Target, UPF0235 protein GTO63_10360 from Chloroflexota: MESKPGDSISFHDRERDPSGAEEDAAVFTVRVVPRASSNVIVGMDGEMLKVKVTASPKKGEANHALVKLLAKVLGVRKNQVEILSGHTARRKVVRVEGLRKSAVLQRIHDQ

Starting nanobody: QVQLQESGGGLVQAGGSLRLSCAASGRTDGIVSTGWFRQAPGKEREFVAAITVTGRFTKYVDSVKGRFTISRDNSKNTVYLEMNSLKPEDTAVYYCGAEVPRNPGAFILDFDIYWGQGTQVTVSS

The starting site had two main parts. The binder's CDR3 lay against target strand residues V27 to T29, with M44, L49 and the helix bearing K101 nearby. Its CDR2 covered target F11, E82, L84, R95 and E97. Numbering is sequential along each chain, not by an antibody scheme, and all mutations are in the binder. Every structure and binding effect here was computed, not measured.

Round 1, E99L/F107Y, was predicted to be severely damaging. Binder E99 had hydrogen-bonded to target S10, and F107 had sat among target F28, M44, L49 and L105. The variant had no reliable pose. Losing the bond or putting a hydroxyl into that greasy pocket could each have been costly.

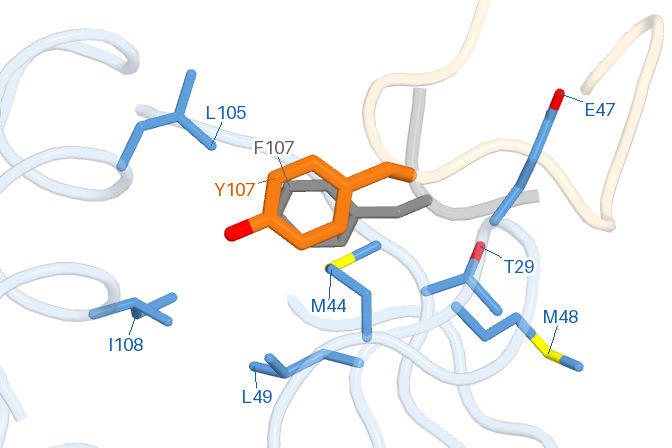
F107Y near target M44, L49 and L105, with the old side chain gray, the new one orange and target residues blue. Throughout, dashed lines are the polar contacts of just the one model drawn; some don't hold up in repeat predictions, and the text doesn't count them.

Round 2, K59I/F107T, gave a far poorer predicted binder. In CDR2, K59 had rested on target F11. No dependable pose emerged, but threonine was probably too small to replace the ring at 107.

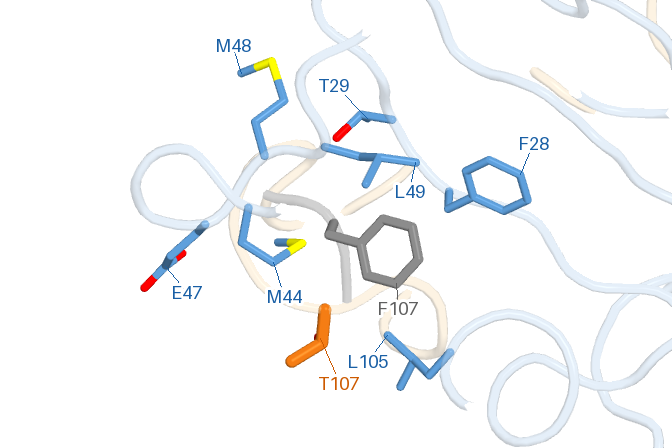
F107T laid onto the earlier pose, with target F28, M44 and L49.

In round 3, R56T/I108L was predicted to be tolerated, without displacing the starting design. Binder R56 had hydrogen-bonded to the backbone of target N79 and V81, whereas threonine bonded to E82. Leucine at 108 touched target K101 as isoleucine had. The arginine's bonds seemed replaceable.

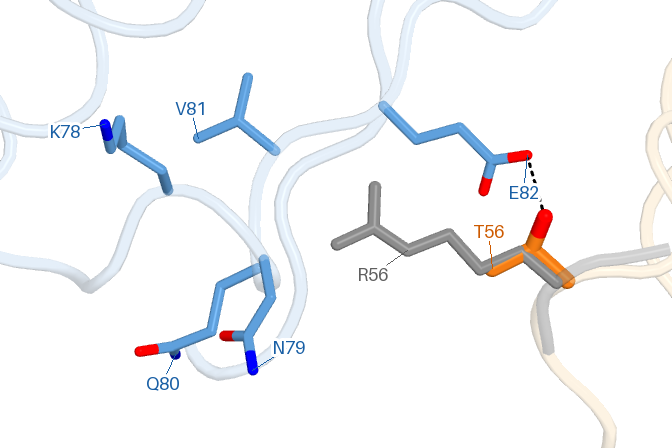
R56T beside target N79, V81 and E82.

Round 4, V53T/G105D, was expected to hurt. Binder V53 had lain against target L84, while G105 only grazed the target around E47 and M48. Without a trustworthy pose, a polar group beside L84 and an acid near E47 were both possible causes.

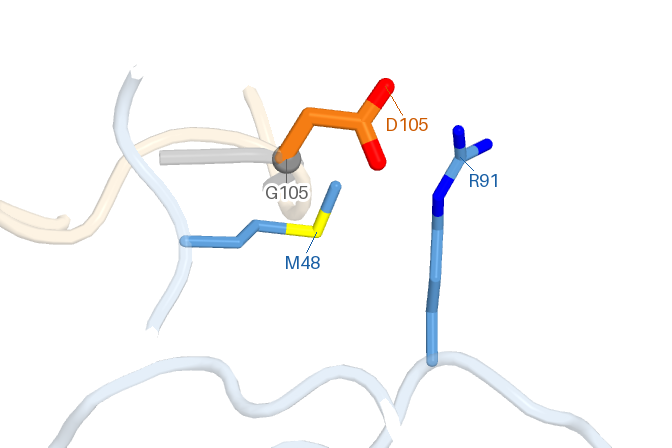
G105D near target M48 and R91.

Round 5 brought S33N/L109Y, predicted to weaken binding sharply. In CDR1, S33 had hardly reached target F11 and H12. Binder L109 had covered target V27 to T29, making it the likelier sensitive position, but the variant could not be placed reliably enough to tell.

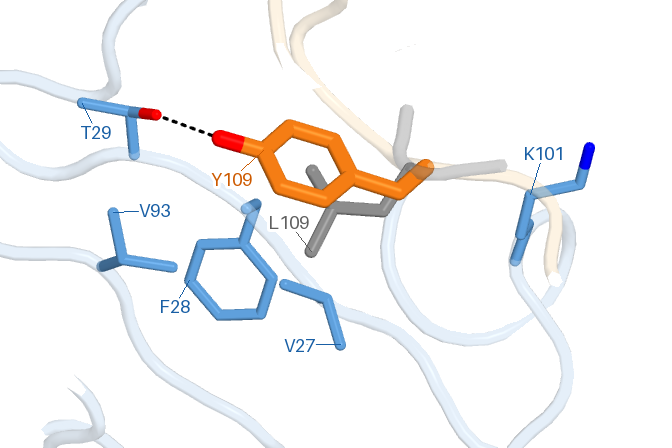
L109Y with target V27, F28 and T29.

In round 6, I51R/F107N was predicted to be highly damaging. Binder I51 had only brushed target F11. The pose was again uncertain, though a small polar amide at 107 seemed a poor match for the hydrophobic pocket.

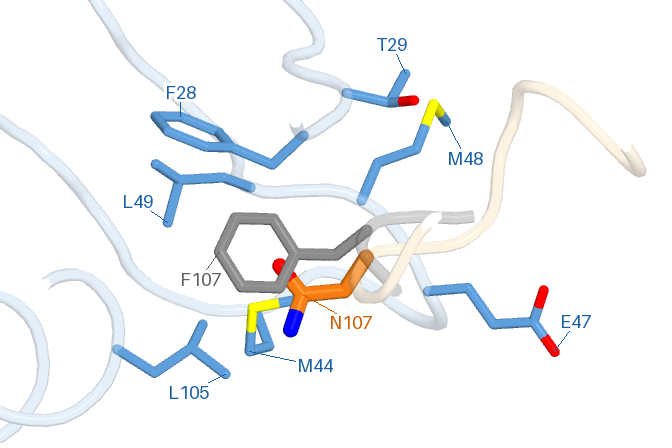
F107N among target F28, M44 and L49.

Round 7, R56I/A106Y, left predicted binding about level and was not kept. Isoleucine gave up the arginine's hydrogen bonds but still touched target E82. Tyrosine retained the alanine's backbone bond to target T29 and added contact with E47, for no net gain.

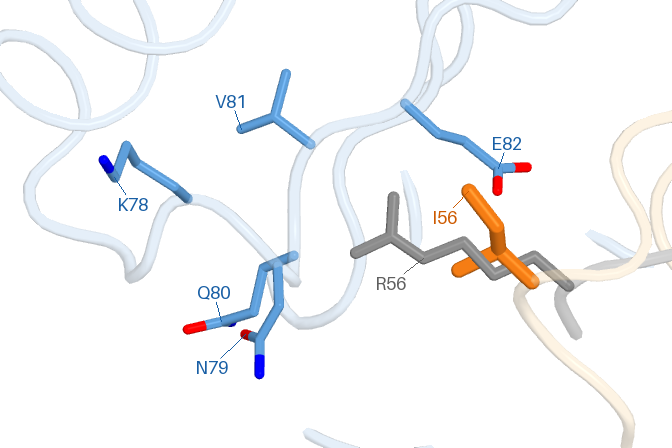
R56I near target N79 and E82.

Round 8, G35R/I108F, was predicted to be strongly advantageous and became the running best. Binder G35 had made no lasting contact, but arginine formed a salt bridge with target E23. Where I108 had touched only target K101, phenylalanine also reached A26, F28, V104 and L105, apparently filling a hydrophobic space between strand and helix. The pose shifted, bringing binder F107 against target T29 and E47. Either mutation, or both, could have supplied the gain.

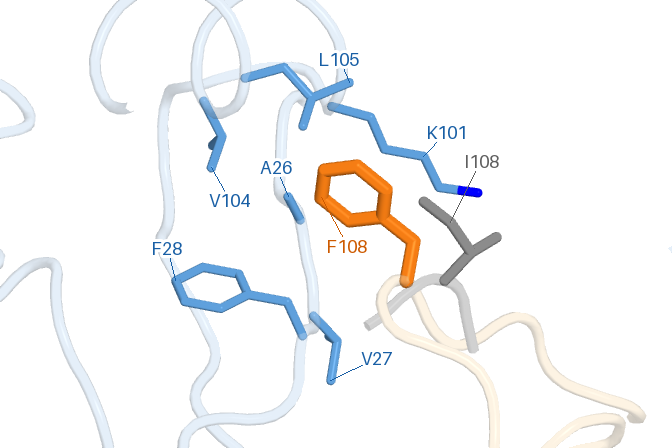
I108F with target F28, K101, V104 and L105.

Round 9, F57R/F107T, was expected to hurt badly. Binder F57 had lain across target R95 and E97, and arginine paired with E97 but brought its charge close to R95. Threonine at 107 retained backbone bonds yet lost the packing against target F28, M48 and L49, suggesting that those bonds could not substitute for the ring. The pose also moved.

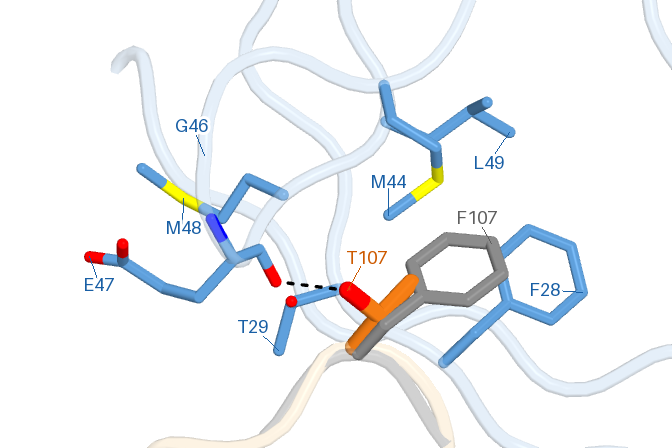
F107T with target F28, M44, E47 and L49.

In round 10, F107I/F108V made a much poorer predicted binder. Both CDR3 rings, which together had spanned target F28, M44, L49 and the helix, became smaller branched groups, and no reliable pose remained. Hydrophobicity without the size or shape of the rings was apparently insufficient.

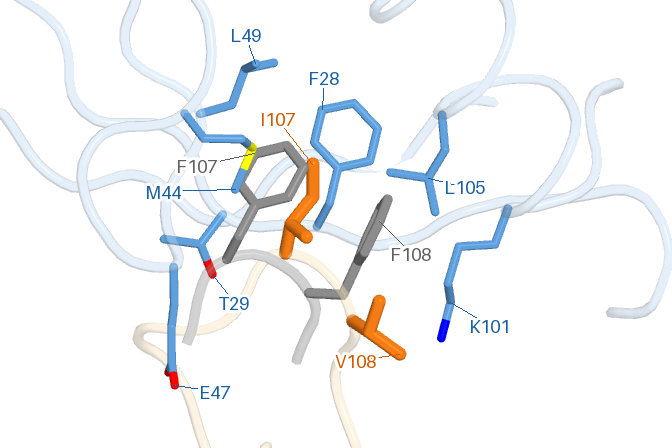
F107I/F108V near target F28, M44, K101 and L105.

Round 11, F57L/R102K, was predicted to weaken binding. In a shifted pose, leucine only skimmed target R95 and E97, which the flat ring had covered. Lysine at 102 lost the arginine's faint contacts with target F11 and H12. The lost packing at 57 seemed the likelier cause.

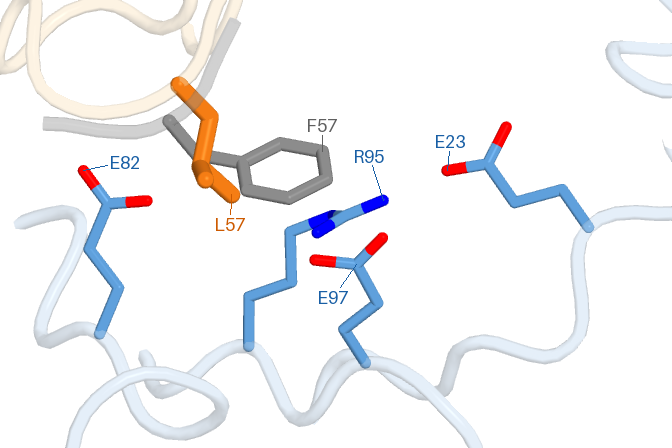
F57L beside target R95 and E97.

For round 12, F111H/D112G, the prediction was severe damage. Binder F111 had rested on target V27, and D112 had scarcely met F11. No pose could be trusted, but a more polar ring and a more flexible CDR3 were both plausible costs.

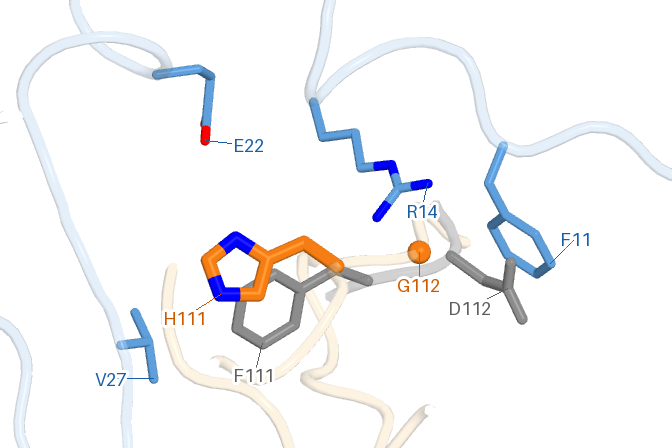
F111H/D112G with target F11, R14 and V27.

Round 13, K59R/F107H, was expected to hurt greatly. Binder K59 had only grazed target G20 to E23. Histidine kept a ring at 107, but a smaller, more polar one that presumably suited the pocket less well. The variant's placement was unresolved.

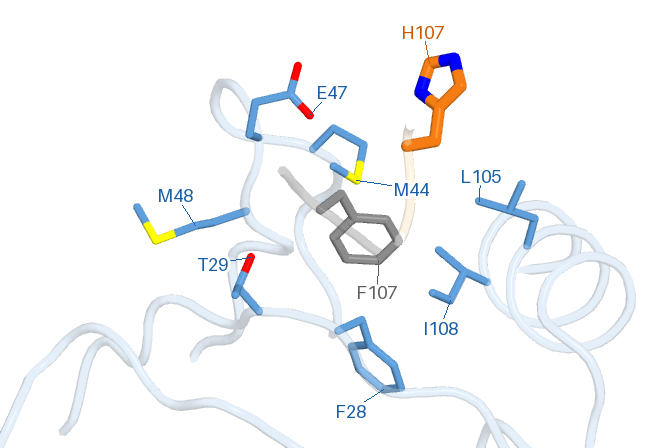
F107H laid onto the earlier pose, with target F28, M44 and M48.

In round 14, V53N/K59T was predicted to weaken binding markedly. Asparagine exchanged the valine's packing on target L84 for a hydrogen bond to its backbone, and threonine at 59 made no lasting contact. The pose shifted, separating binder T54 from target L84 and binder F107 from target T29. Like round 4, this hinted that position 53 needed a nonpolar group.

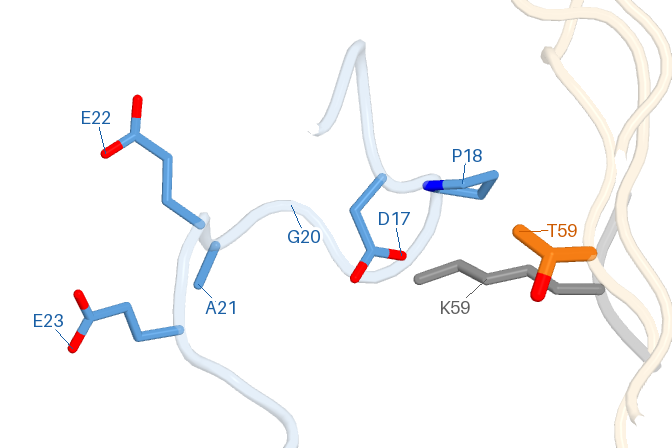
K59T near target G20 to E23.

Round 15, R56I/G105L, gave a better predicted binder and became the running best. Isoleucine settled against target E82, which the arginine had by then only brushed. Leucine at binder 105 lightly touched target R91 as well as E47, and the pose shifted. R56I had been part of a neutral pair in round 7, but on another background, so the credit could not be divided.

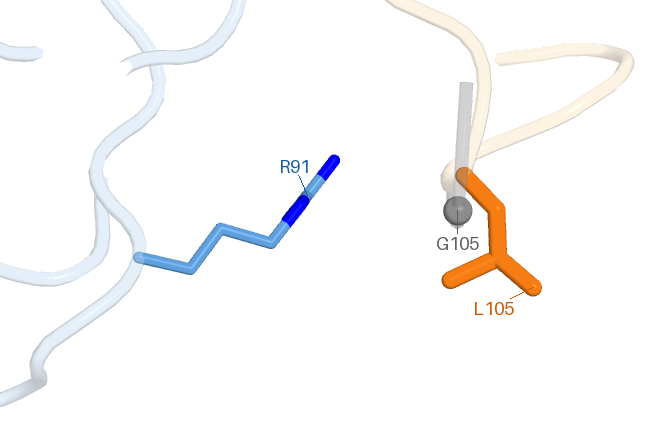
G105L near target R91.

Round 16, I56F/F108Y, was predicted to be very damaging. Phenylalanine at 56 kept the contact with target E82 and added N79. Tyrosine at 108 still touched target K101 and L105 but lost F28 and V104, while binder F107 lost its backbone bond to target T29. The hydroxyl may have kept the ring from seating in its hydrophobic space.

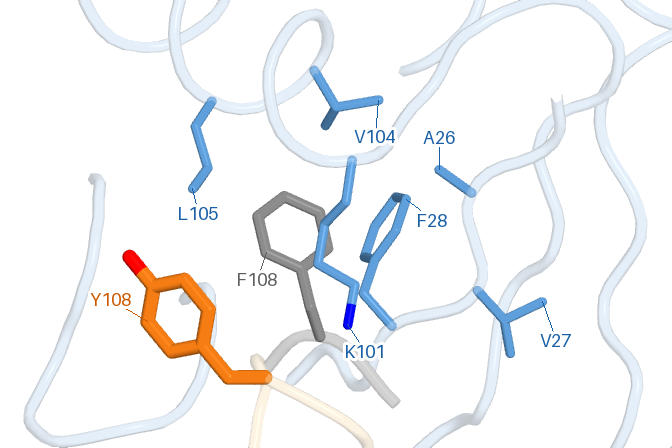
F108Y with target F28, K101, V104 and L105.

Round 17, R102T/L109W, was expected to help and became the running best. Threonine dropped the arginine's faint contact with target R14. Tryptophan kept the leucine's backbone bond to target V27 and its packing on V27, T29 and V93. A broader ring or one less positive charge near R14 might have helped, but the nearly unchanged contacts did not explain the gain.

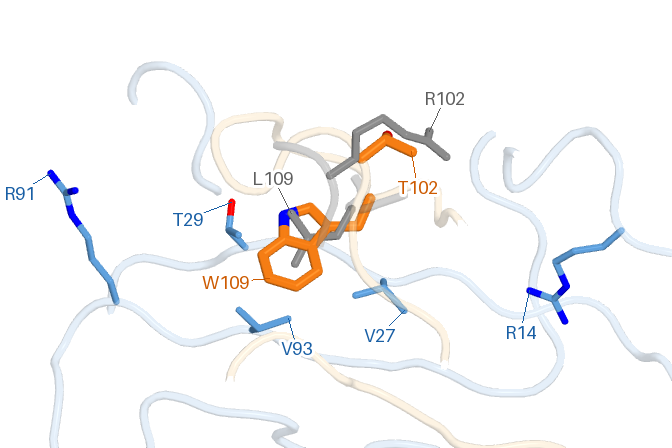
R102T/L109W with target R14, V27, T29 and V93.

The best design overall carried G35R/R56I/R102T/G105L/I108F/L109W. It was predicted to bind far better than the start, with a confidently modelled interface.

Final sequence: QVQLQESGGGLVQAGGSLRLSCAASGRTDGIVSTRWFRQAPGKEREFVAAITVTGIFTKYVDSVKGRFTISRDNSKNTVYLEMNSLKPEDTAVYYCGAEVPTNPLAFFWDFDIYWGQGTQVTVSS

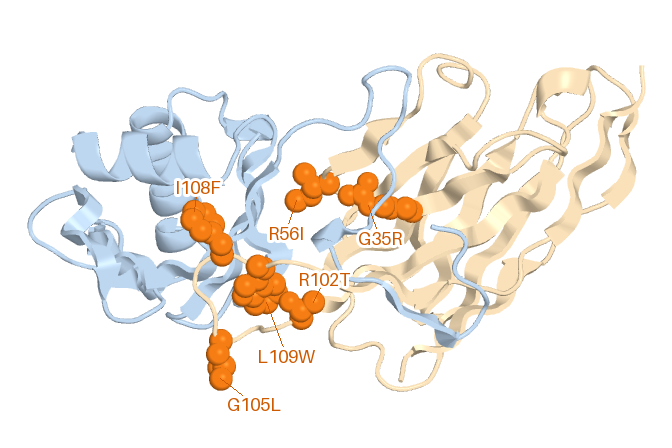
The final complex, with the target pale blue, the binder pale orange and side chains that differ from the start as orange spheres.

For this target, the predictions favored a hydrophobic, aromatic CDR3 held to the V27 to T29 strand by backbone hydrogen bonds. They favored phenylalanine at binder 107, against target F28, M44 and L49, and at 108, against target F28, V104 and L105. Tryptophan at 109 and phenylalanine at 111 covered target V27, and binder D110 paired with target K101.

In CDR2, they favored valine at 53, threonines at 52 and 54 bonding to target E82, and phenylalanine at 57 over target R95 and E97. Position 56 accepted threonine or isoleucine. Binder R35 was less clearly useful, since it ended up near the like charges of target R14 and R95, without its earlier salt bridge.

The predictions argued against any tested replacement of F107, valine or tyrosine at 108, polar groups at 53, and losing the ring at 57. Because mutations always came in pairs, these preferences were inferences, with the strongest support for keeping F107.